The target is a bacterial OsmC-like protein, and the sequence used here may be just one domain of it. The binding site lies almost entirely on its beta strands, and the binder is a nanobody of 112 residues.

Target sequence: MKPLPHVYPAAASLSASGAVQMQASELPDIEIASPREFDGPGDRWSPETLLAGALASCFLLTFKAIARASKLEWQSVYCAVDATLDRSDGATRFTAFRTRVRLSVPATSDRALCERVLQKSERGCLIANSLNGERTLEMEIVAG

Starting nanobody: EVQLVESGGGLVQAGGSLRLSCVASGITLKHRITAWYRQPPGNERDWVATINSLGTSYADSVKGRFTVSRDNAKNTLYLQMNSLEPEDTATYYCWDALLFIWGQGTLVTVSS

Residues are numbered sequentially along each chain, not by an antibody scheme. All structures and binding effects described here came from computation, not experiment.

In the starting model, the nanobody's Ile33, Trp47, Thr50, Trp95 and Ala97 surrounded the target's Tyr78, while its Tyr37, Trp95, Phe100 and Trp102 lay against the target's Arg102. Each mutant was built on, and compared with, the best design so far, called the working design.

The first mutant, Thr50Arg with Ala97Glu, was predicted to bind far more weakly. Thr50 in CDR2 and Ala97 in CDR3 had both rested on the target's Tyr78, with Thr50 also hydrogen-bonding to it. The mutant had no reliable docked position, perhaps because long, charged side chains fit poorly around that ring.

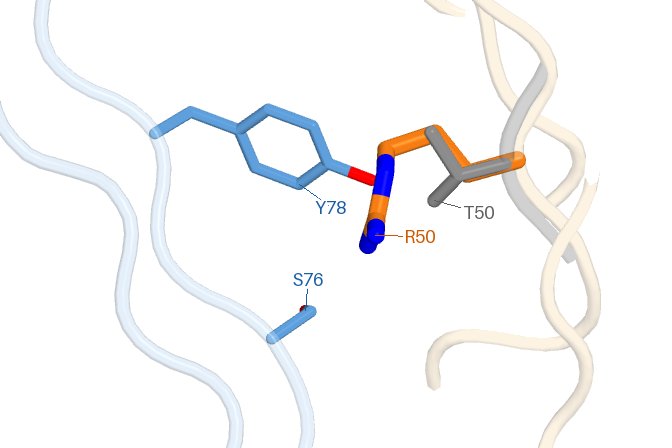
Thr50Arg overlaid on the earlier pose near the target's Ser76 and Tyr78, with old side chains gray, new ones orange and target residues blue. In every panel, a dashed line is a polar contact in that particular model; the text goes by what most predictions agree on, which may be fewer bonds.

Ile33Lys, Ala35Leu and Leu99Val together were strongly disfavored by the calculation. In CDR1, Ile33 had leaned on the target's Tyr78 and Ala35 had grazed it, while Leu99 in CDR3 made a backbone hydrogen bond to the target's Arg100. No convincing complex formed, and added charge or bulk beside the tyrosine could have been responsible.

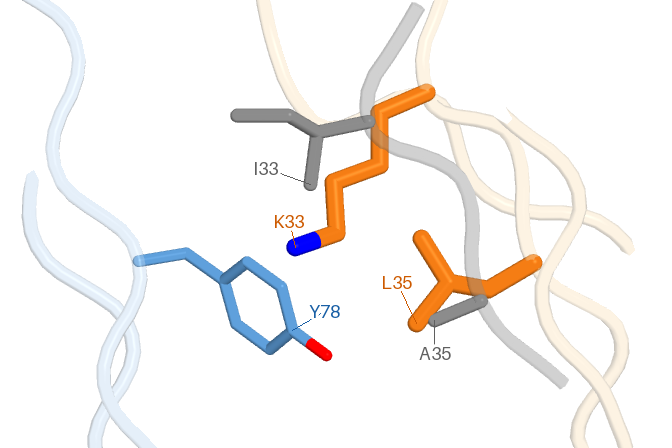
Ile33Lys and Ala35Leu beside the target's Tyr78.

A mutant carrying Ile33Val, Trp95Ser and Leu98Phe was expected to be a much weaker binder, and its placement was uncertain. Trp95 in CDR3 had spanned the target's Tyr78 and Arg102, which serine is too small to do. That is a plausible cause, though the other two mutations may have contributed.

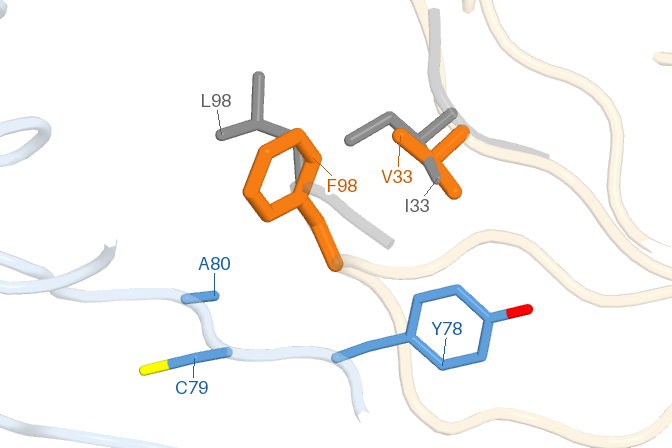
Leu98Phe and Ile33Val with the target's Tyr78, Cys79 and Ala80.

Thr50Trp alone was predicted to bind far more weakly. Threonine's close contact with the target's Tyr78 gave way to a model with no dependable pose, suggesting that there was no room here for an indole ring.

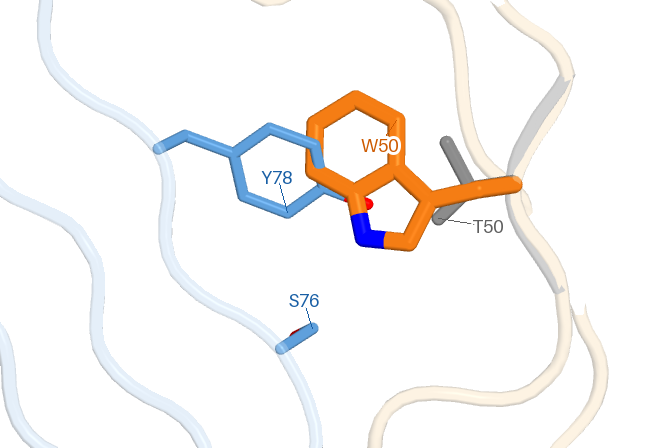
Thr50Trp overlaid on the earlier pose, near the target's Ser76 and Tyr78.

The calculation also strongly disfavored Ile33Tyr with Leu99Met, for which it found no clear binding arrangement. A tyrosine may have crowded the target's Tyr78 where isoleucine had fitted, or methionine may have unsettled the backbone that bonded to the target's Arg100.

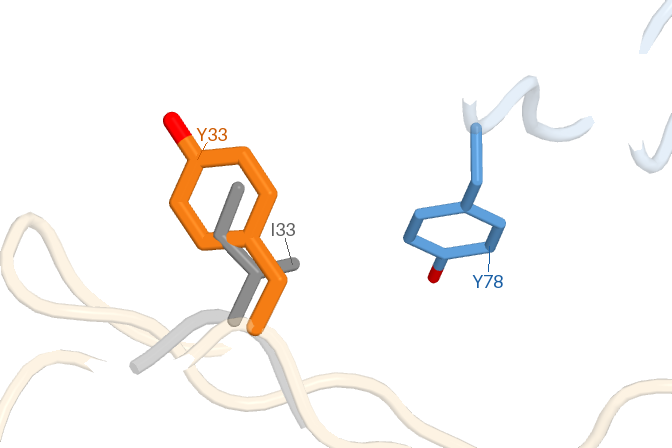
Ile33Tyr next to the target's Tyr78.

His31Tyr and Thr34Leu in CDR1, combined with Asn52Thr in CDR2, gave a mutant expected to be a stronger binder. None of these positions touched the target consistently before or after, so the contacts did not explain the gain. All three mutations entered the working design.

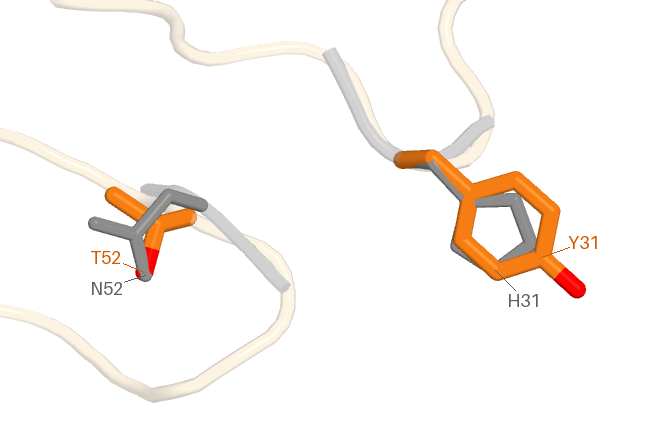
His31Tyr and Asn52Thr, with no target residue close enough to draw.

Leu98Ile was predicted to bind more weakly. Leucine had only brushed the target's Ala80 and Arg100, whereas isoleucine made a backbone hydrogen bond to that arginine. The new bond did not translate into a better result, and the contacts left the reason unclear.

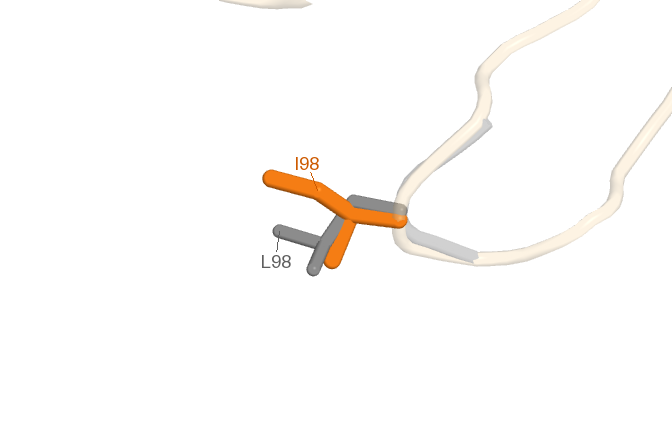
Leu98Ile, with no target residue within drawing range.

Changing three consecutive CDR3 residues with Leu98Ala, Leu99Tyr and Phe100Met was heavily disfavored by the calculation. The nanobody's Phe100 had covered the target's Ala80, Arg100, Val101 and Arg102, and the mutant could not be docked with confidence. Flexible methionine may be a poor substitute for a flat ring, although its effect was not isolated.

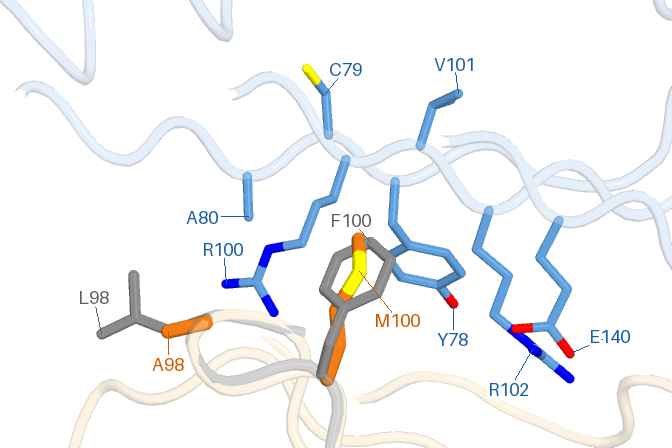
Phe100Met and Leu98Ala with the target's Tyr78 to Ala80, Arg100 to Arg102, and Glu140.

With Ala97Trp and Leu98Phe, the nanobody was expected to be a far weaker binder and had no well-defined pose. Large rings replaced a methyl group against the target's Tyr78 and a leucine at the edge of the interface, so crowding was a likely explanation.

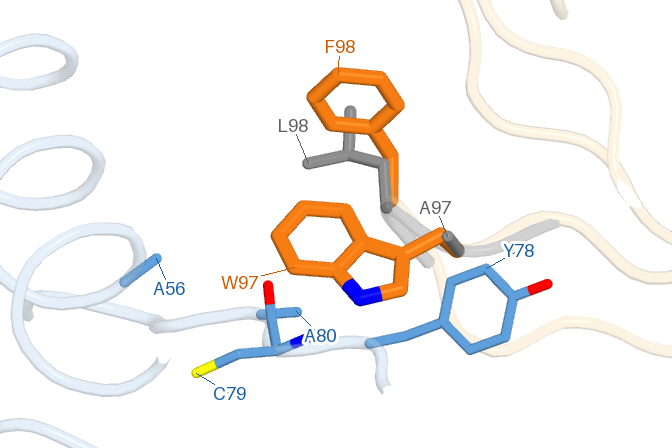
Ala97Trp and Leu98Phe overlaid on the earlier pose, with the target's Ala56, Tyr78, Cys79 and Ala80.

Much weaker binding was also predicted for Ala35Tyr, Leu98Lys and Phe100Leu together. This mutant, which found no settled position, added bulk near the target's Tyr78, put a positive charge near its Arg100, and removed the ring lying across its strands. Any of these could have hurt.

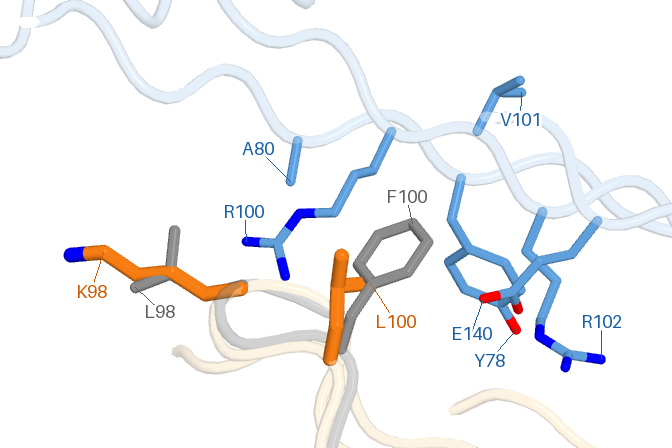
Phe100Leu and Leu98Lys overlaid on the earlier pose, with the target's Tyr78, Ala80, Arg100 to Arg102, and Glu140.

The pair Ala35Val and Phe100Leu was strongly disfavored by the calculation as well, again without a trustworthy complex. Both changes kept the side chains hydrophobic, which suggested that shape mattered too. Valine may have been too wide beside the target's Tyr78, or leucine unable to cover the surface that phenylalanine had.

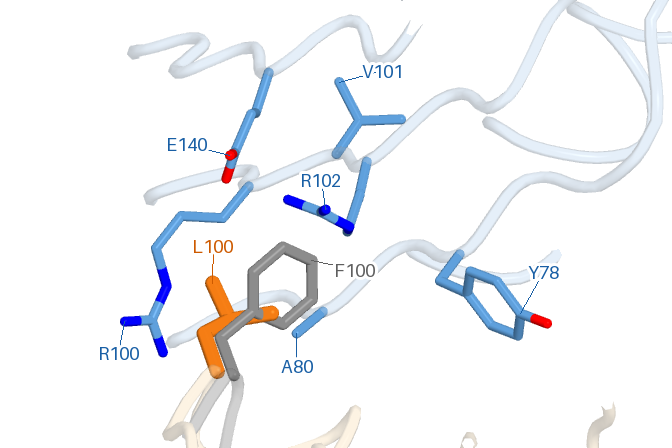
Phe100Leu facing the target's Tyr78, Ala80, Arg100 to Arg102, and Glu140.

Thr28Ile with the reversion Tyr31His was predicted to bind about as tightly as the working design. Neither CDR1 position had a lasting target contact in either form, although the nanobody's Trp47 picked up packing against the target's Tyr78. The mutations were not kept.

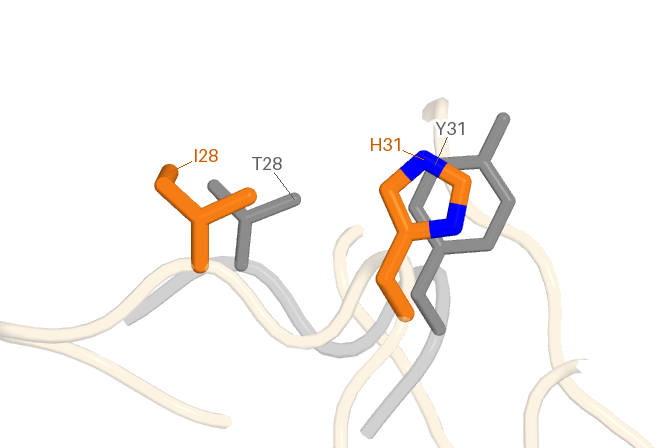
Thr28Ile and Tyr31His, with no target residue near enough to show.

Ile33Thr with Thr50Ser was expected to make a weaker binder. Thr33 still rested on the target's Tyr78, and Ser50 kept the hydrogen bond but lost the packing that threonine had provided. Less nonpolar surface around the ring may have been the cost, but the two mutations could not be judged separately.

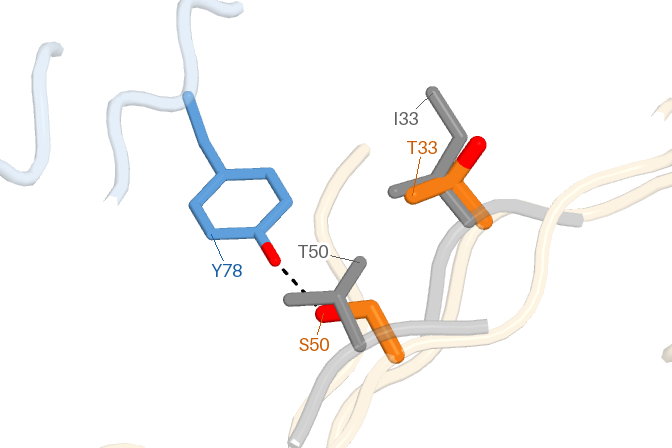
Thr50Ser and Ile33Thr around the target's Tyr78.

Thr28Arg, together with the reversions Tyr31His and Leu34Thr, was disfavored by the calculation. These CDR1 positions made no steady target contact before or after, so any effect was presumably indirect. Because His31 had been tolerated alongside Ile28, the new arginine or the loss of Leu34 seemed the likelier cause.

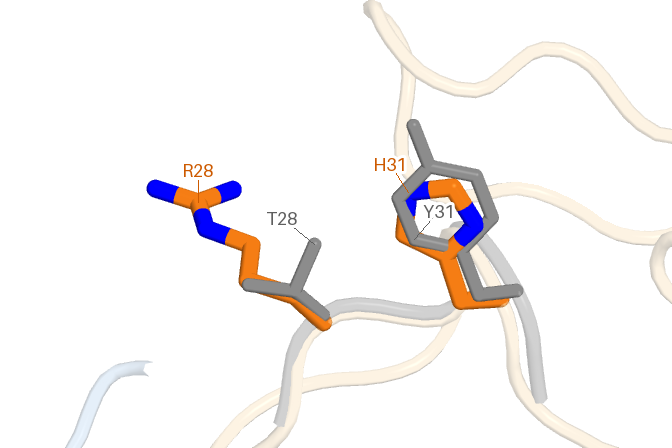
Thr28Arg and Tyr31His, with no target residue close enough to appear.

The mutant combining Thr52Asn and Phe100Trp was predicted to bind more tightly. Position 52 remained without a steady target contact. Trp100 kept phenylalanine's contacts, extended them to the target's Tyr78, Cys79 and Glu140, and hydrogen-bonded to that glutamate. Meanwhile, the nanobody's Ala97 lost its packing on Tyr78, and its Leu99 lost the backbone bond to the target's Arg100. The broader ring, with its NH donor, was the probable source of the gain, though it was not tested alone. Both mutations were carried forward.

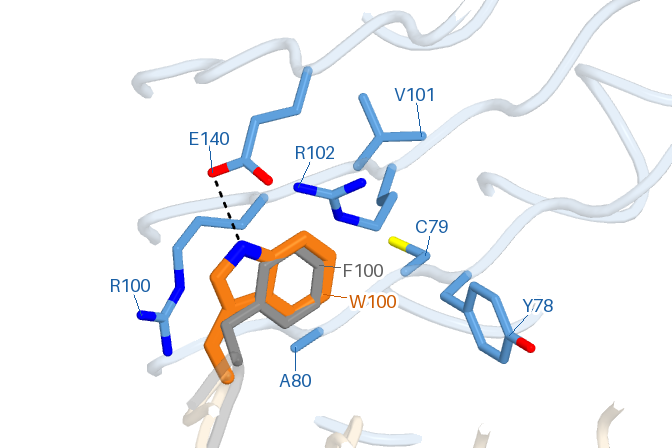
Phe100Trp against the target's Tyr78 to Ala80, Arg100 to Arg102, and Glu140.

Thr50Gly was expected to be a much stronger binder. Glycine gave up threonine's hydrogen bond and packing, keeping only a glancing contact with the target's Tyr78, but the nanobody's Ala35 now sat against that ring. Removing the side chain may have let the tyrosine settle deeper into the nanobody's surface, something even serine might obstruct. Gly50 joined the working design.

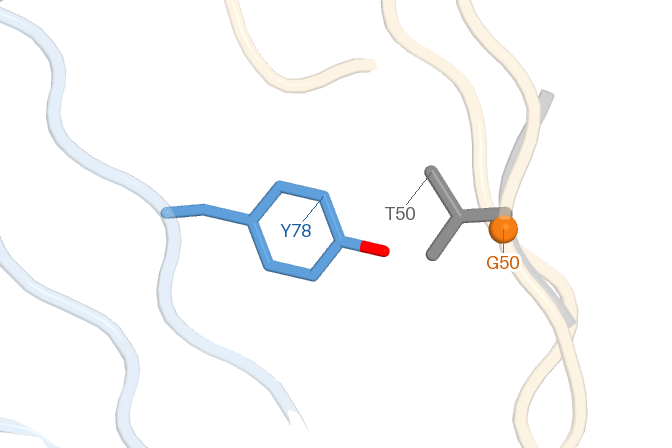
Thr50Gly beside the target's Tyr78.

Gly50Ile with Leu98Asn was predicted to bind far more weakly and gave no credible pose. Both positions had made only light contact, Gly50 with the target's Tyr78 and Leu98 with its Ala80 and Arg100. Isoleucine probably refilled the space beside the tyrosine, though the polar asparagine may also have played a part.

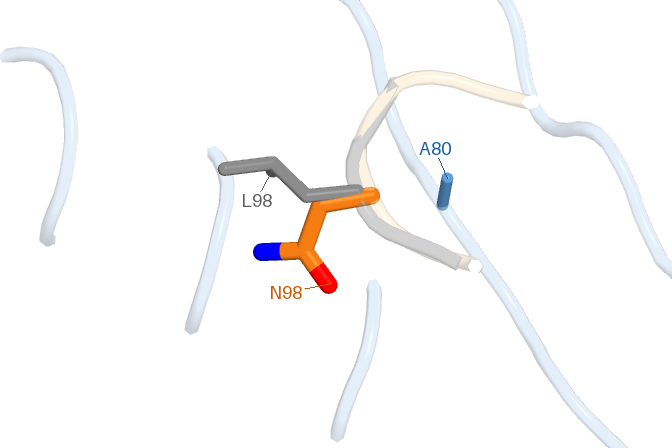
Leu98Asn overlaid on the earlier pose, near the target's Ala80.

The best design overall was therefore the Thr50Gly mutant, which differed from the start by His31Tyr, Thr34Leu, Thr50Gly and Phe100Trp. Its interface was modelled with confidence, and it was predicted to bind far more tightly than the starting nanobody.

Final nanobody: EVQLVESGGGLVQAGGSLRLSCVASGITLKYRILAWYRQPPGNERDWVAGINSLGTSYADSVKGRFTVSRDNAKNTLYLQMNSLEPEDTATYYCWDALLWIWGQGTLVTVSS

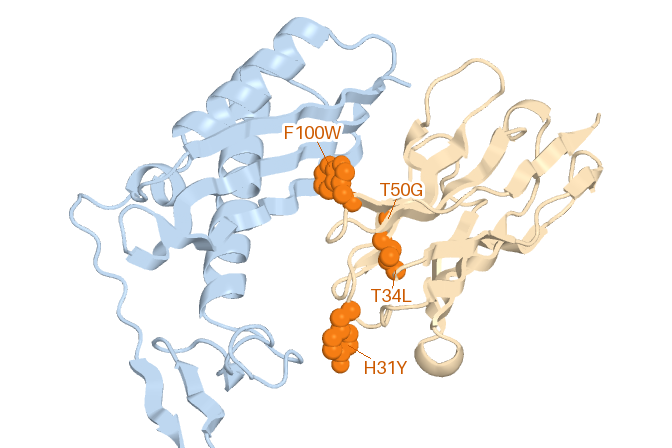
The whole final complex, with the target pale blue, the nanobody pale orange and the side chains that differ from the start as orange spheres.

For this target, the predictions favored a roomy, largely nonpolar pocket for its Tyr78, lined by the nanobody's Ile33, a small Ala35, and Trp47 and Trp95, with glycine at position 50 leaving space. They favored a broad aromatic at nanobody position 100, where tryptophan crossed the strands and hydrogen-bonded to the target's Glu140. Aromatic rings at Tyr37, Trp95 and Trp102 lay against the target's Arg102. Leucine was the preferred residue at nanobody position 98, and the best design also kept Tyr31 and Leu34, whose roles remained unexplained.

The calculations disfavored mutants that added bulk or charge at nanobody positions 33, 35, 50 or 97, or removed the ring at 95 or 100, although most of that evidence came from combined mutations. Around the target's Tyr78, making room was predicted to be worth more than keeping a hydrogen bond.